# Side-chain swaps in a nanobody against a Pseudotabrizicola Hpt domain

The nanobody covers a helical surface of an Hpt domain-containing protein from Pseudotabrizicola, where hydrophobic side chains lie among glutamates and small polar residues. All structures and effects on binding described here come from computation rather than experiment.

Target sequence: MIDWQIANDLKQAIGPEVFEEVVTVFFQETDSTLNRLLGATTADAMKSELHFMKGSALNLGFSDLAQICQRLESRAEAGESDLPLAQVKTIYSASQDEFSRRRAEMIA

Starting nanobody: QVQLVESGGGLVQAGGSLRLSCAASGSLADFLGIGWYRQAPGKQRELVAAILRNGKTVYADSVKGRFTLSRDNAKNTVYLQMNSLKPEDTAVYYCNVTDNYTYWGQGTQVTVSS

In silico complex, binder last:
């Protein structure tokens, strides 16, 4: 689930060329962060990766991704390391698919 | 909340140079994107130059080869070096950063006389 008002407002504010590069950076960084998250073994490492992913998701209106990252970040901050990290991958993949399908509908 | 302070605008003859500065209250390294936009009277605000967190730069075609964007993370400042200025470059120049929200400076006037 994506908050398209946020994504559209950003595109209008920074223009289509910069917006395209922001999306590229977001997917590159989120792919890398997810890979590190799925390999993390400590609560501190999980917290750091979840915090970063949450911030990036908020920039583009990836609301469902930001929400799961926030919930799991809170649990990691409390010291939990047995977290359902596969849920992050599932939500990111679904959100990425939605973004790709509806991106062509964004008005300049 | 991010505060942005632009400086370096002014009046210059065509062919001249100016250097704009934008000082940010936050760490530049943390922003997803930072750059310069401009708005001439009666026109929409348009991109001039931007730099993304991964180091990639974007320049408007009209300024490529004449303008150079750079940053100094230690000073939390981004610079726009403007060379070979033309009357068409006359505008209010705005600094912009993108984080959780989009932040704009107050603008600095650049006037290029023929």
């Amino acid at each position: 689930m994506i908050d398209w008002q946020i994504a559209n407002d950003l595109k209008q504010a920074i223009g289509p060329e910069v917006f395209e590069e922001v999306v590229t950076v977001f997917f590159q960084e989120t792919d890398s962060t997810l890979n590190r998250l799925l390999g993390a073994t400590t609560a501190d490492a999980m917290k750091s990766e979840l915090h970063f992913m949450k911030g990036s998701a908020l920039n583009l209106g990836f609301s469902d991704l930001a929400q799961i990252c926030q919930r799991l970040e809170s649990r990691a901050e409390a010291g939990e390391s047995d977290l359902p990290l596969a849920q992050v991958k599932t939500i990111y993949s679904a959100s990425q698919d939605e973004f790709s399908r509806r991106r062509a509908e964004m008005i300049a | 909340q991010v505060q942005l302070v632009e400086s370096g605008g002014g009046l210059v003859q065509a062919g001249g140079s100016l250097r704009l500065s934008c000082a940010a209250s936050g760490s530049l390294a943390d922003f997803l994107g930072i750059g310069w936009y401009r708005q001439a009277p009666g026109k929409q605000r348009e991109l001039v130059a931007a730099i993304l967190r991964n180091g990639k730069t974007v320049y408007a075609d009209s300024v490529k080869g004449r303008f150079t964007l750079s940053r100094d993370n230690a000073k939390n400042t981004v610079y726009l070096q403007m060379n070979s200025l033309k009357p068409e470059d006359t505008a209010v120049y705005y600094c912009n950063v993108t984080d959780n929200y989009t932040y704009w400076g107050q603008g600095t006037q650049v006037t290029v006389s023929s």

Residues are numbered sequentially along each chain, not by an antibody scheme. At the start, the binder's CDR1 meets target Val22, Val25 and Asn59, and its CDR2 reaches from target Val18 and Glu21 to Glu29 and Phe52. CDR3 touches target Ala13 and Asn59, while the framework rests on target Ile14 and Val18.

Every swap is made in the binder. Each design is built on and compared with the template, meaning the best design up to that point.

## Leucine 52 to isoleucine and aspartate 99 to histidine

Predicted affinity rises with this pair, and the design becomes the template. In CDR2, Ile52 keeps leucine's contacts with target Glu21 and Val25 but leaves Val22. His99 in CDR3 only grazes target Asn59, as the aspartate did. Elsewhere, binder Val58 gains target Val18 and binder Thr98 gains target Asn59. The benefit may come from this adjusted packing, but neither swap can be credited alone.

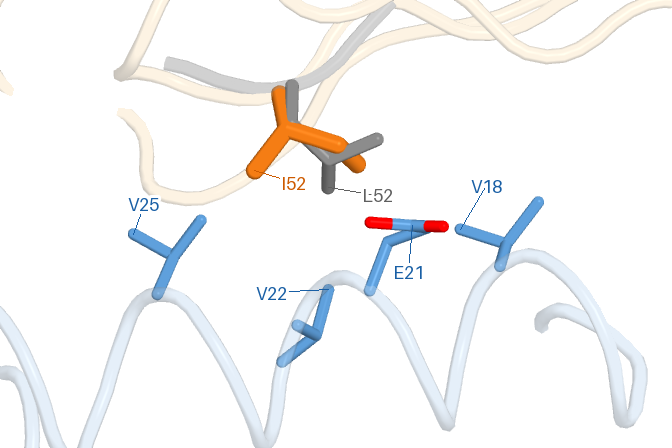
Leucine 52 to isoleucine, with the old side chain gray, the new one orange, and target Val18, Glu21, Val22 and Val25 blue. Only one of the repeated predictions is pictured each time, with dashes for its possible hydrogen bonds; the discussion ignores those that don't recur across predictions.

## Isoleucine 52 to phenylalanine, histidine 99 to leucine and asparagine 100 to leucine

Predicted affinity falls sharply. Phe52 trades target Glu21 for Val22, and Leu99 reaches target Leu10, Val22 and Asn59. Leu100, however, has no stable contact, whereas Asn100 made a backbone hydrogen bond to target Asn59. The binder shifts, and its Tyr37 loses a hydrogen bond to the backbone of target Ile14. The added hydrophobic bulk seems to displace the binder more than it improves the fit.

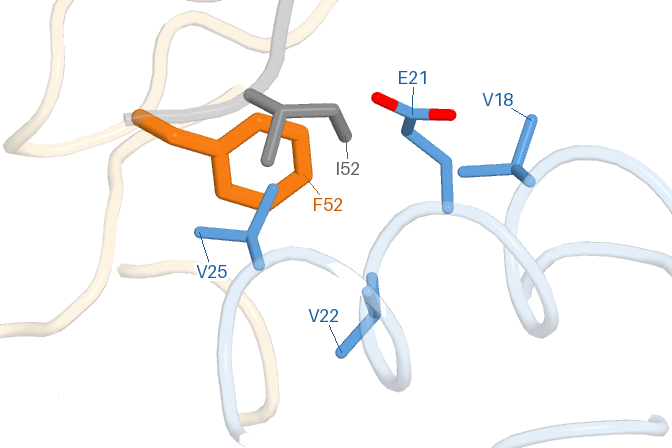
Isoleucine 52 to phenylalanine beside target Val18, Glu21, Val22 and Val25.

## Leucine 32 to methionine

This single CDR1 swap raises predicted affinity and is carried forward. In the template, Leu32 lies against target Val22 and Asn59, whereas Met32 contacts Val22, Val25 and Phe26. Methionine is longer, unbranched and flexible, which probably lets it settle further into this hydrophobic patch.

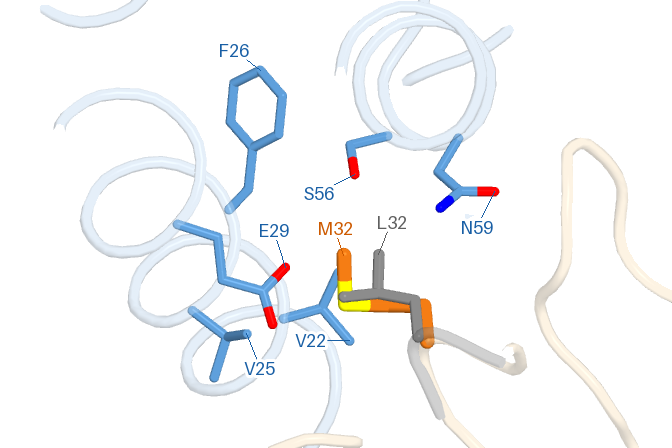
Leucine 32 to methionine, with target Val22, Val25, Phe26 and Asn59.

## Alanine 50 to threonine and arginine 53 to lysine

Predicted affinity falls when these CDR2 swaps are combined. Thr50 touches target Val18 just as alanine does. Arg53 forms a salt bridge with target Glu29, rests on Phe52 and hydrogen-bonds to Ser56. Lys53 keeps the salt bridge and touches Val25, but loses Phe52 and Ser56. Binder Ile52 also loses target Val25, and CDR3 gives up some packing despite a new backbone hydrogen bond from His99 to target Asn59.

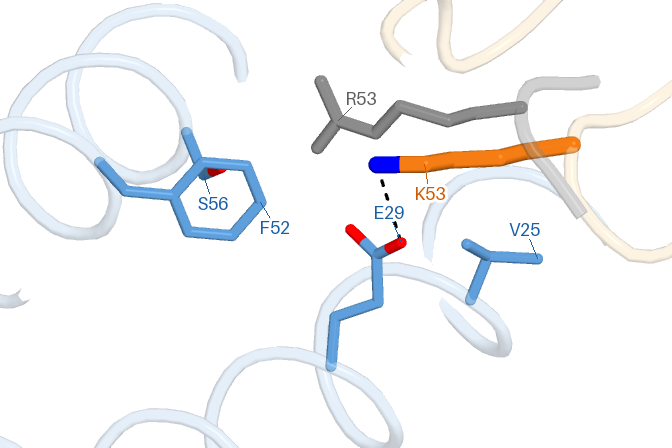
Arginine 53 to lysine near target Val25, Glu29, Phe52 and Ser56.

## Arginine 53 to phenylalanine

The result is a large fall in predicted affinity. Phe53 lies on target Val22, Val25 and Phe26 in place of arginine's partners, and binder Met32 loses target Val22. The ring finds hydrophobic company, but that apparently cannot replace the salt bridge to target Glu29 and the hydrogen bond to Ser56.

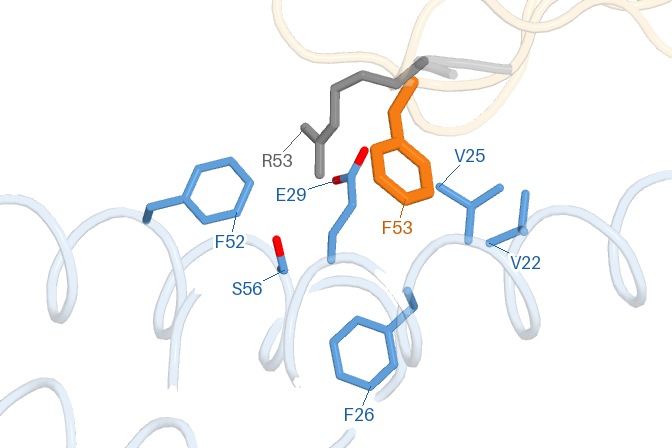
Arginine 53 to phenylalanine among target Val22, Val25, Phe26, Glu29, Phe52 and Ser56.

## Isoleucine 52 to proline, threonine 98 to serine and threonine 102 to serine

Predicted affinity falls steeply, and no reliable binding arrangement emerges. In the template, Ile52 covers target Glu21 and Val25, Thr98 contacts target Asn59, and Thr102 brushes target Leu10 and Ala13. Proline may distort the CDR2 backbone, and each serine removes a methyl group, but there are no dependable new contacts to test either explanation.

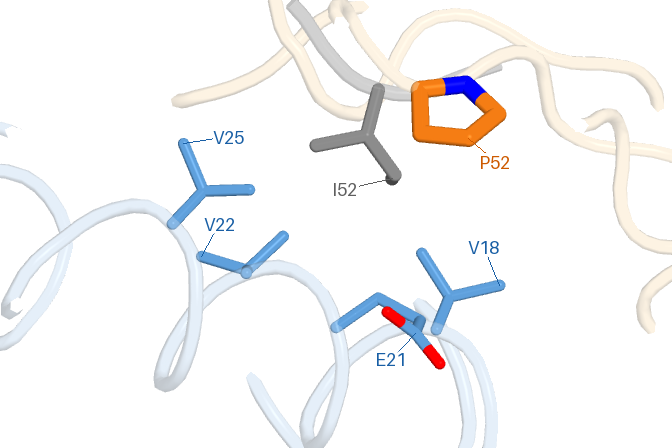
Isoleucine 52 to proline, with the variant laid onto the template's pose beside target Val18, Glu21, Val22 and Val25.

## Isoleucine 52 to proline, arginine 53 to lysine and asparagine 96 to valine

Here too predicted affinity falls a long way, and the binder cannot be placed with confidence. The swaps alter neighboring CDR2 residues that together span target Glu21 to Glu29, along with Asn96, which hardly meets target Ile14. Proline is common to this design and the previous one, making it a plausible but unproven cause.

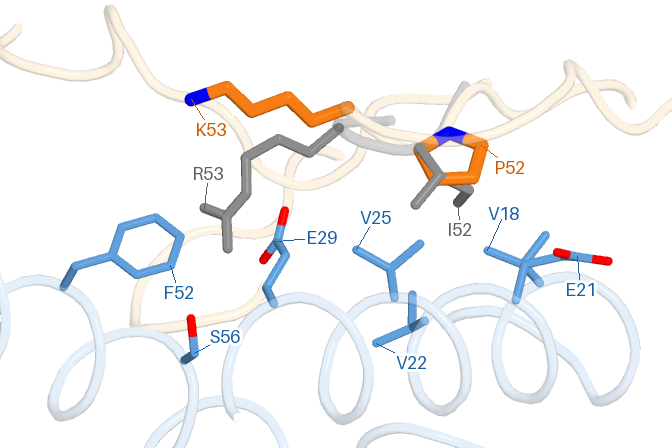
Arginine 53 to lysine and isoleucine 52 to proline, laid onto the template's pose near target Glu21, Val25, Glu29 and Phe52.

## Arginine 53 to isoleucine

On its own, this swap makes predicted affinity fall sharply and leaves the binder's placement uncertain. A short, branched hydrocarbon can neither pair with target Glu29 nor hydrogen-bond to Ser56. This suggests that arginine helps fix the orientation of the whole binder.

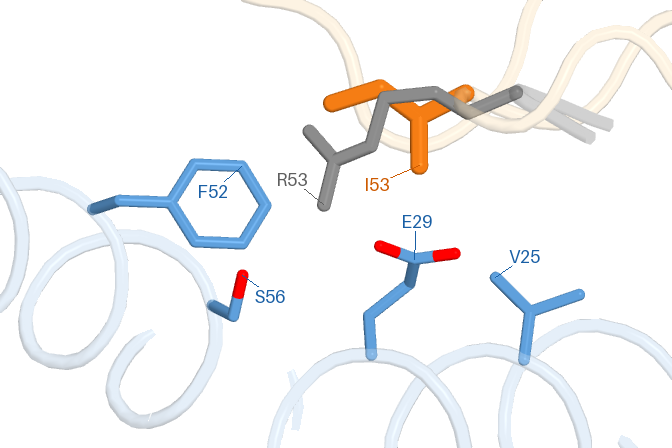
Arginine 53 to isoleucine, shown with target Val25, Glu29, Phe52 and Ser56.

## Arginine 53 to lysine

Predicted affinity falls heavily with lysine alone. The salt bridge to target Glu29 survives, but the Phe52 and Ser56 contacts do not, and binder Thr98 and Asn100 lose packing on target Asn59 and Leu58, respectively. Positive charge thus appears insufficient: arginine's flat guanidinium group can also lie against a ring and donate hydrogen bonds in several directions. The contacts do not clearly explain why the fall is milder when Thr50 accompanies lysine.

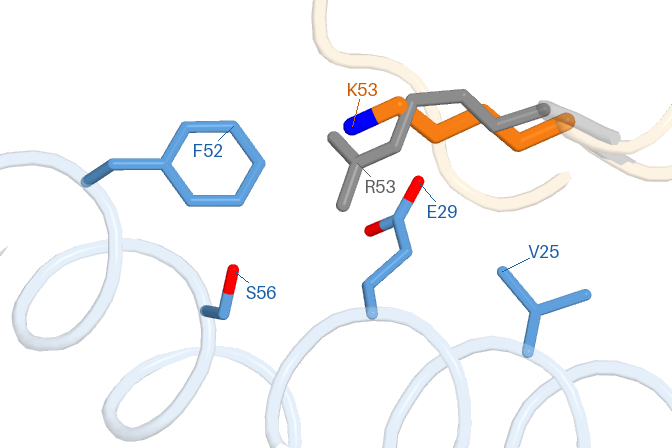
Arginine 53 to lysine, with target Val25, Glu29, Phe52 and Ser56.

## Methionine 32 to leucine and arginine 53 to threonine

Together these swaps bring a large fall in predicted affinity. Leu32 returns to target Val22 and Asn59, giving up Val25 and Phe26. Thr53 touches only target Val25 and is probably too short to reach arginine's partners. Both swaps may contribute, since leucine has already compared unfavorably with methionine.

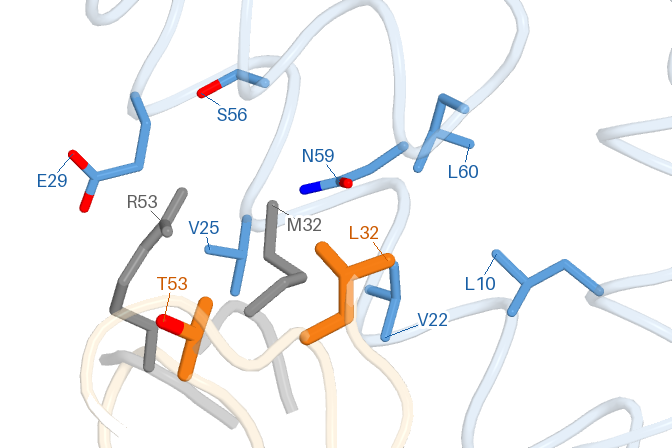
Methionine 32 to leucine and arginine 53 to threonine near target Val22, Val25, Glu29, Ser56 and Asn59.

## Glycine 33 to valine, asparagine 100 to glutamate and tyrosine 101 to leucine

Predicted affinity rises, and all three swaps enter the template. Val33 in CDR1 reaches target Val18, where glycine had no lasting contact. Glu100 retains the packing on target Leu58 and the backbone hydrogen bond to Asn59, and adds Gly55. Leu101 makes no steady contact, though tyrosine only skimmed target Asn59. The added packing at positions 33 and 100 may outweigh binder Met32's loss of target Phe26, but the individual effects are unresolved.

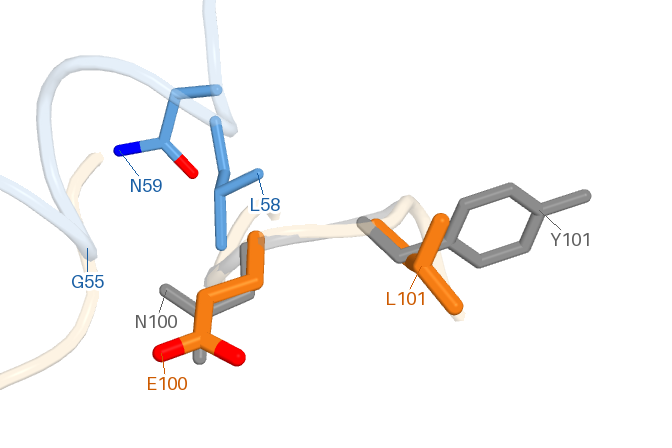
Asparagine 100 to glutamate and tyrosine 101 to leucine beside target Gly55, Leu58 and Asn59.

## Arginine 53 to glutamate

Reversing the charge makes predicted affinity fall steeply. Glu53 touches target Val25 and sits close to target Glu29, so likely repulsion replaces the salt bridge. The Phe52 and Ser56 contacts disappear, and binder Thr98 loses target Leu10 and Asn59. New packing by binder Met32 and Ile52 does not compensate.

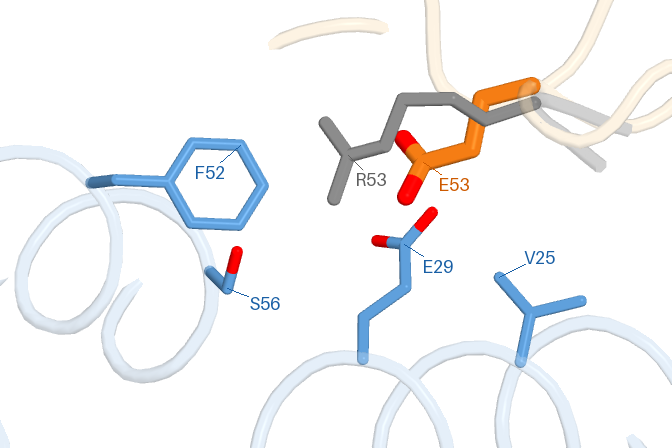
Arginine 53 to glutamate near target Val25, Glu29, Phe52 and Ser56.

## Isoleucine 52 to leucine, arginine 53 to glutamine and threonine 98 to alanine

Predicted affinity falls far below the template's. Gln53 preserves the target Phe52 and Ser56 contacts but cannot form the Glu29 salt bridge. Leu52 exchanges target Glu21 for Val22, and Ala98 keeps target Asn59 but loses Leu10. The binder moves, breaking the hydrogen bond from its Tyr37 to target Ile14. Glutamine thus keeps the contacts that lysine loses, hinting that the whole set is needed, although the other swaps cloud the comparison.

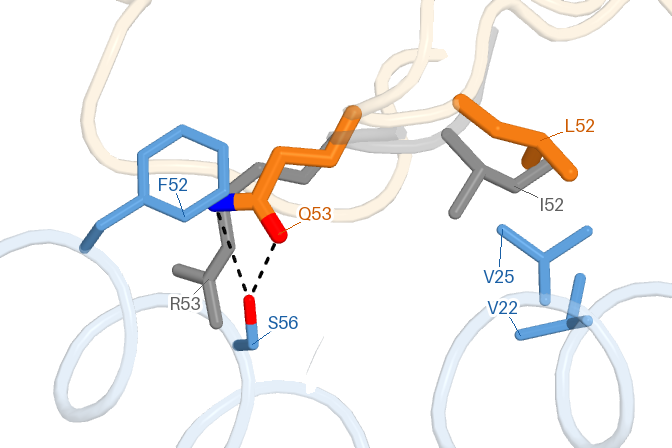
Arginine 53 to glutamine and isoleucine 52 to leucine, with the old binder laid onto the new pose beside target Val22, Val25, Phe52 and Ser56.

## Isoleucine 52 to valine, lysine 56 to arginine and histidine 99 to tyrosine

This combination lowers predicted affinity. The smaller Val52 holds target Val25 but loses Glu21. Arg56 keeps lysine's salt bridge to target Glu21 without its packing there, while Tyr99, like histidine, scarcely touches target Asn59. Binder Glu100 also loses target Gly55. Thinner packing around target Glu21 is a possible cause.

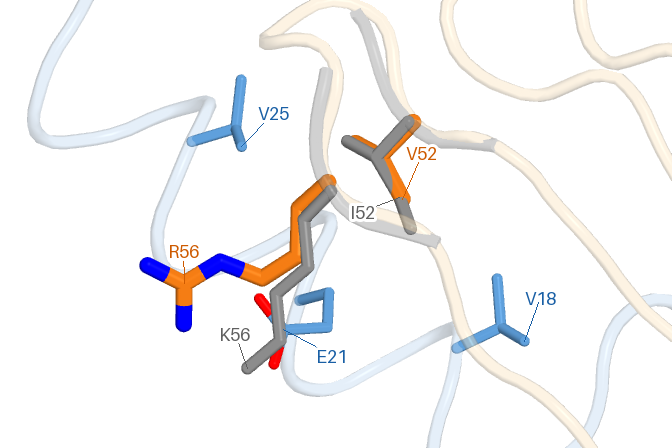
Isoleucine 52 to valine and lysine 56 to arginine, with target Val18, Glu21 and Val25.

## Methionine 32 to histidine and threonine 98 to phenylalanine

A large fall in predicted affinity follows. His32 still touches target Val22, and Phe98 adds Val22 to threonine's contacts with target Leu10 and Asn59. The losses appear in CDR2, where Ala50, Ile52 and Arg53 leave target Val18, Val25 and Phe52, respectively. Two rigid rings beside target Val22 may crowd the interface and loosen the neighboring loop.

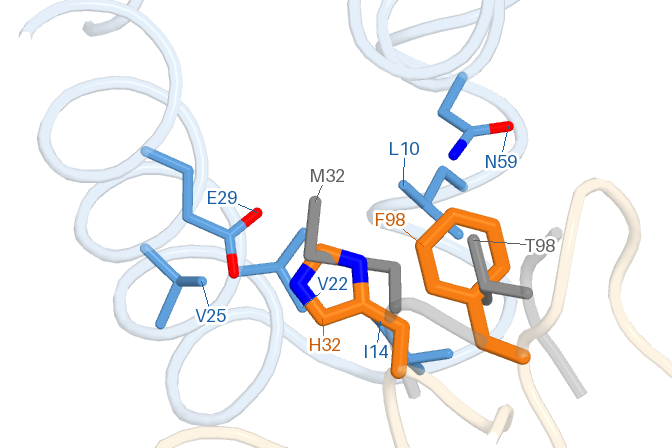
Threonine 98 to phenylalanine and methionine 32 to histidine near target Leu10, Val22, Val25 and Asn59.

## Isoleucine 34 to threonine and threonine 98 to leucine

Predicted affinity rises, and this design becomes the template. Position 34 has no steady target contact before or after. Leu98 keeps target Leu10 and Asn59 and adds Val22, matching the partners of Phe98 without the accompanying CDR2 losses. A medium-sized aliphatic side chain plausibly fits this space well, although an indirect effect of Thr34 cannot be excluded.

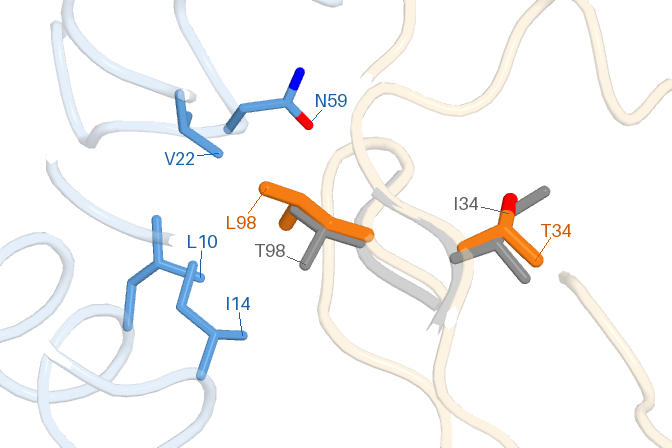
Threonine 98 to leucine and isoleucine 34 to threonine, with target Leu10, Ile14, Val22 and Asn59.

## Isoleucine 52 to valine and leucine 98 to tyrosine

Predicted affinity falls sharply. Val52 keeps target Glu21 but loses Val25. Tyr98 stays on target Leu10 and hydrogen-bonds to the Asn59 backbone, but gives up packing on Val22 and Asn59. Binder Arg53 loses target Phe52 and Ser56. As with Phe98, a ring here coincides with a disturbed CDR2, though Val52 may share responsibility.

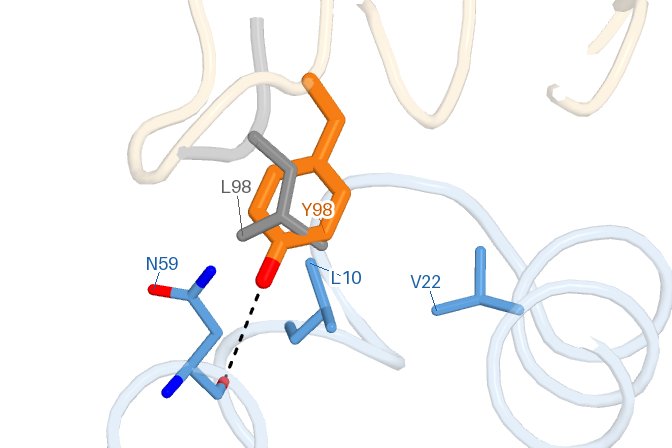
Leucine 98 to tyrosine beside target Leu10, Val22 and Asn59.

## The resulting design

The best design overall is the template that introduces Thr34 and Leu98. It also carries Met32, Val33, Ile52, His99, Glu100 and Leu101. Its predicted affinity is far above that of the starting nanobody, and its interface is modelled with confidence.

Final nanobody: QVQLVESGGGLVQAGGSLRLSCAASGSLADFMVTGWYRQAPGKQRELVAAIIRNGKTVYADSVKGRFTLSRDNAKNTVYLQMNSLKPEDTAVYYCNVLHELTYWGQGTQVTVSS

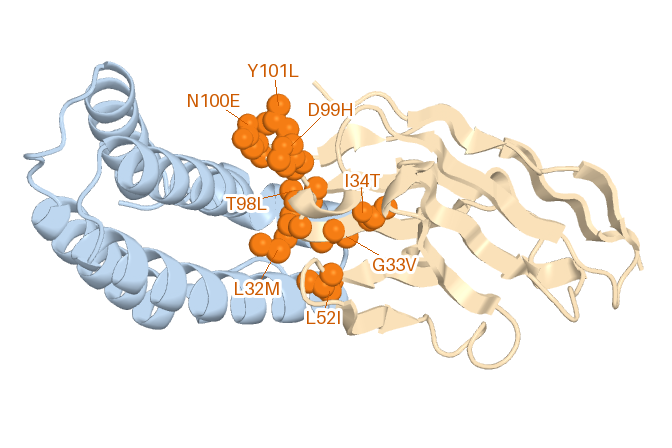
The whole final complex, with the target pale blue, the binder pale orange and the side chains that differ from the start as orange spheres.

## What the predictions favor for this target

The clearest preference is for arginine at binder position 53, engaging target Glu29, Phe52 and Ser56 together. Lysine, glutamate, phenylalanine and isoleucine each lower predicted affinity greatly when introduced alone.

Across the hydrophobic patch, the predictions favor nonaromatic side chains of moderate size. Binder Met32 covers target Val22, Val25 and Phe26. With less certainty, because they arrive alongside other swaps, Ile52 suits target Glu21 and Val25, Val33 suits Val18, and Leu98 suits Leu10, Val22 and Asn59.

The favored designs also retain polar contacts: binder Lys56 pairs with target Glu21, binder Tyr37 hydrogen-bonds to the backbone of target Ile14, and the backbone at binder position 100, finally a glutamate, bonds to target Asn59.

Above all, the predictions argue against replacing Arg53. They also discourage rings at positions 32, 52 and 98, and proline or valine at 52, although those swaps appear only in combinations. Extra hydrophobic contact seems useful only when it leaves the binder's orientation and polar contacts intact.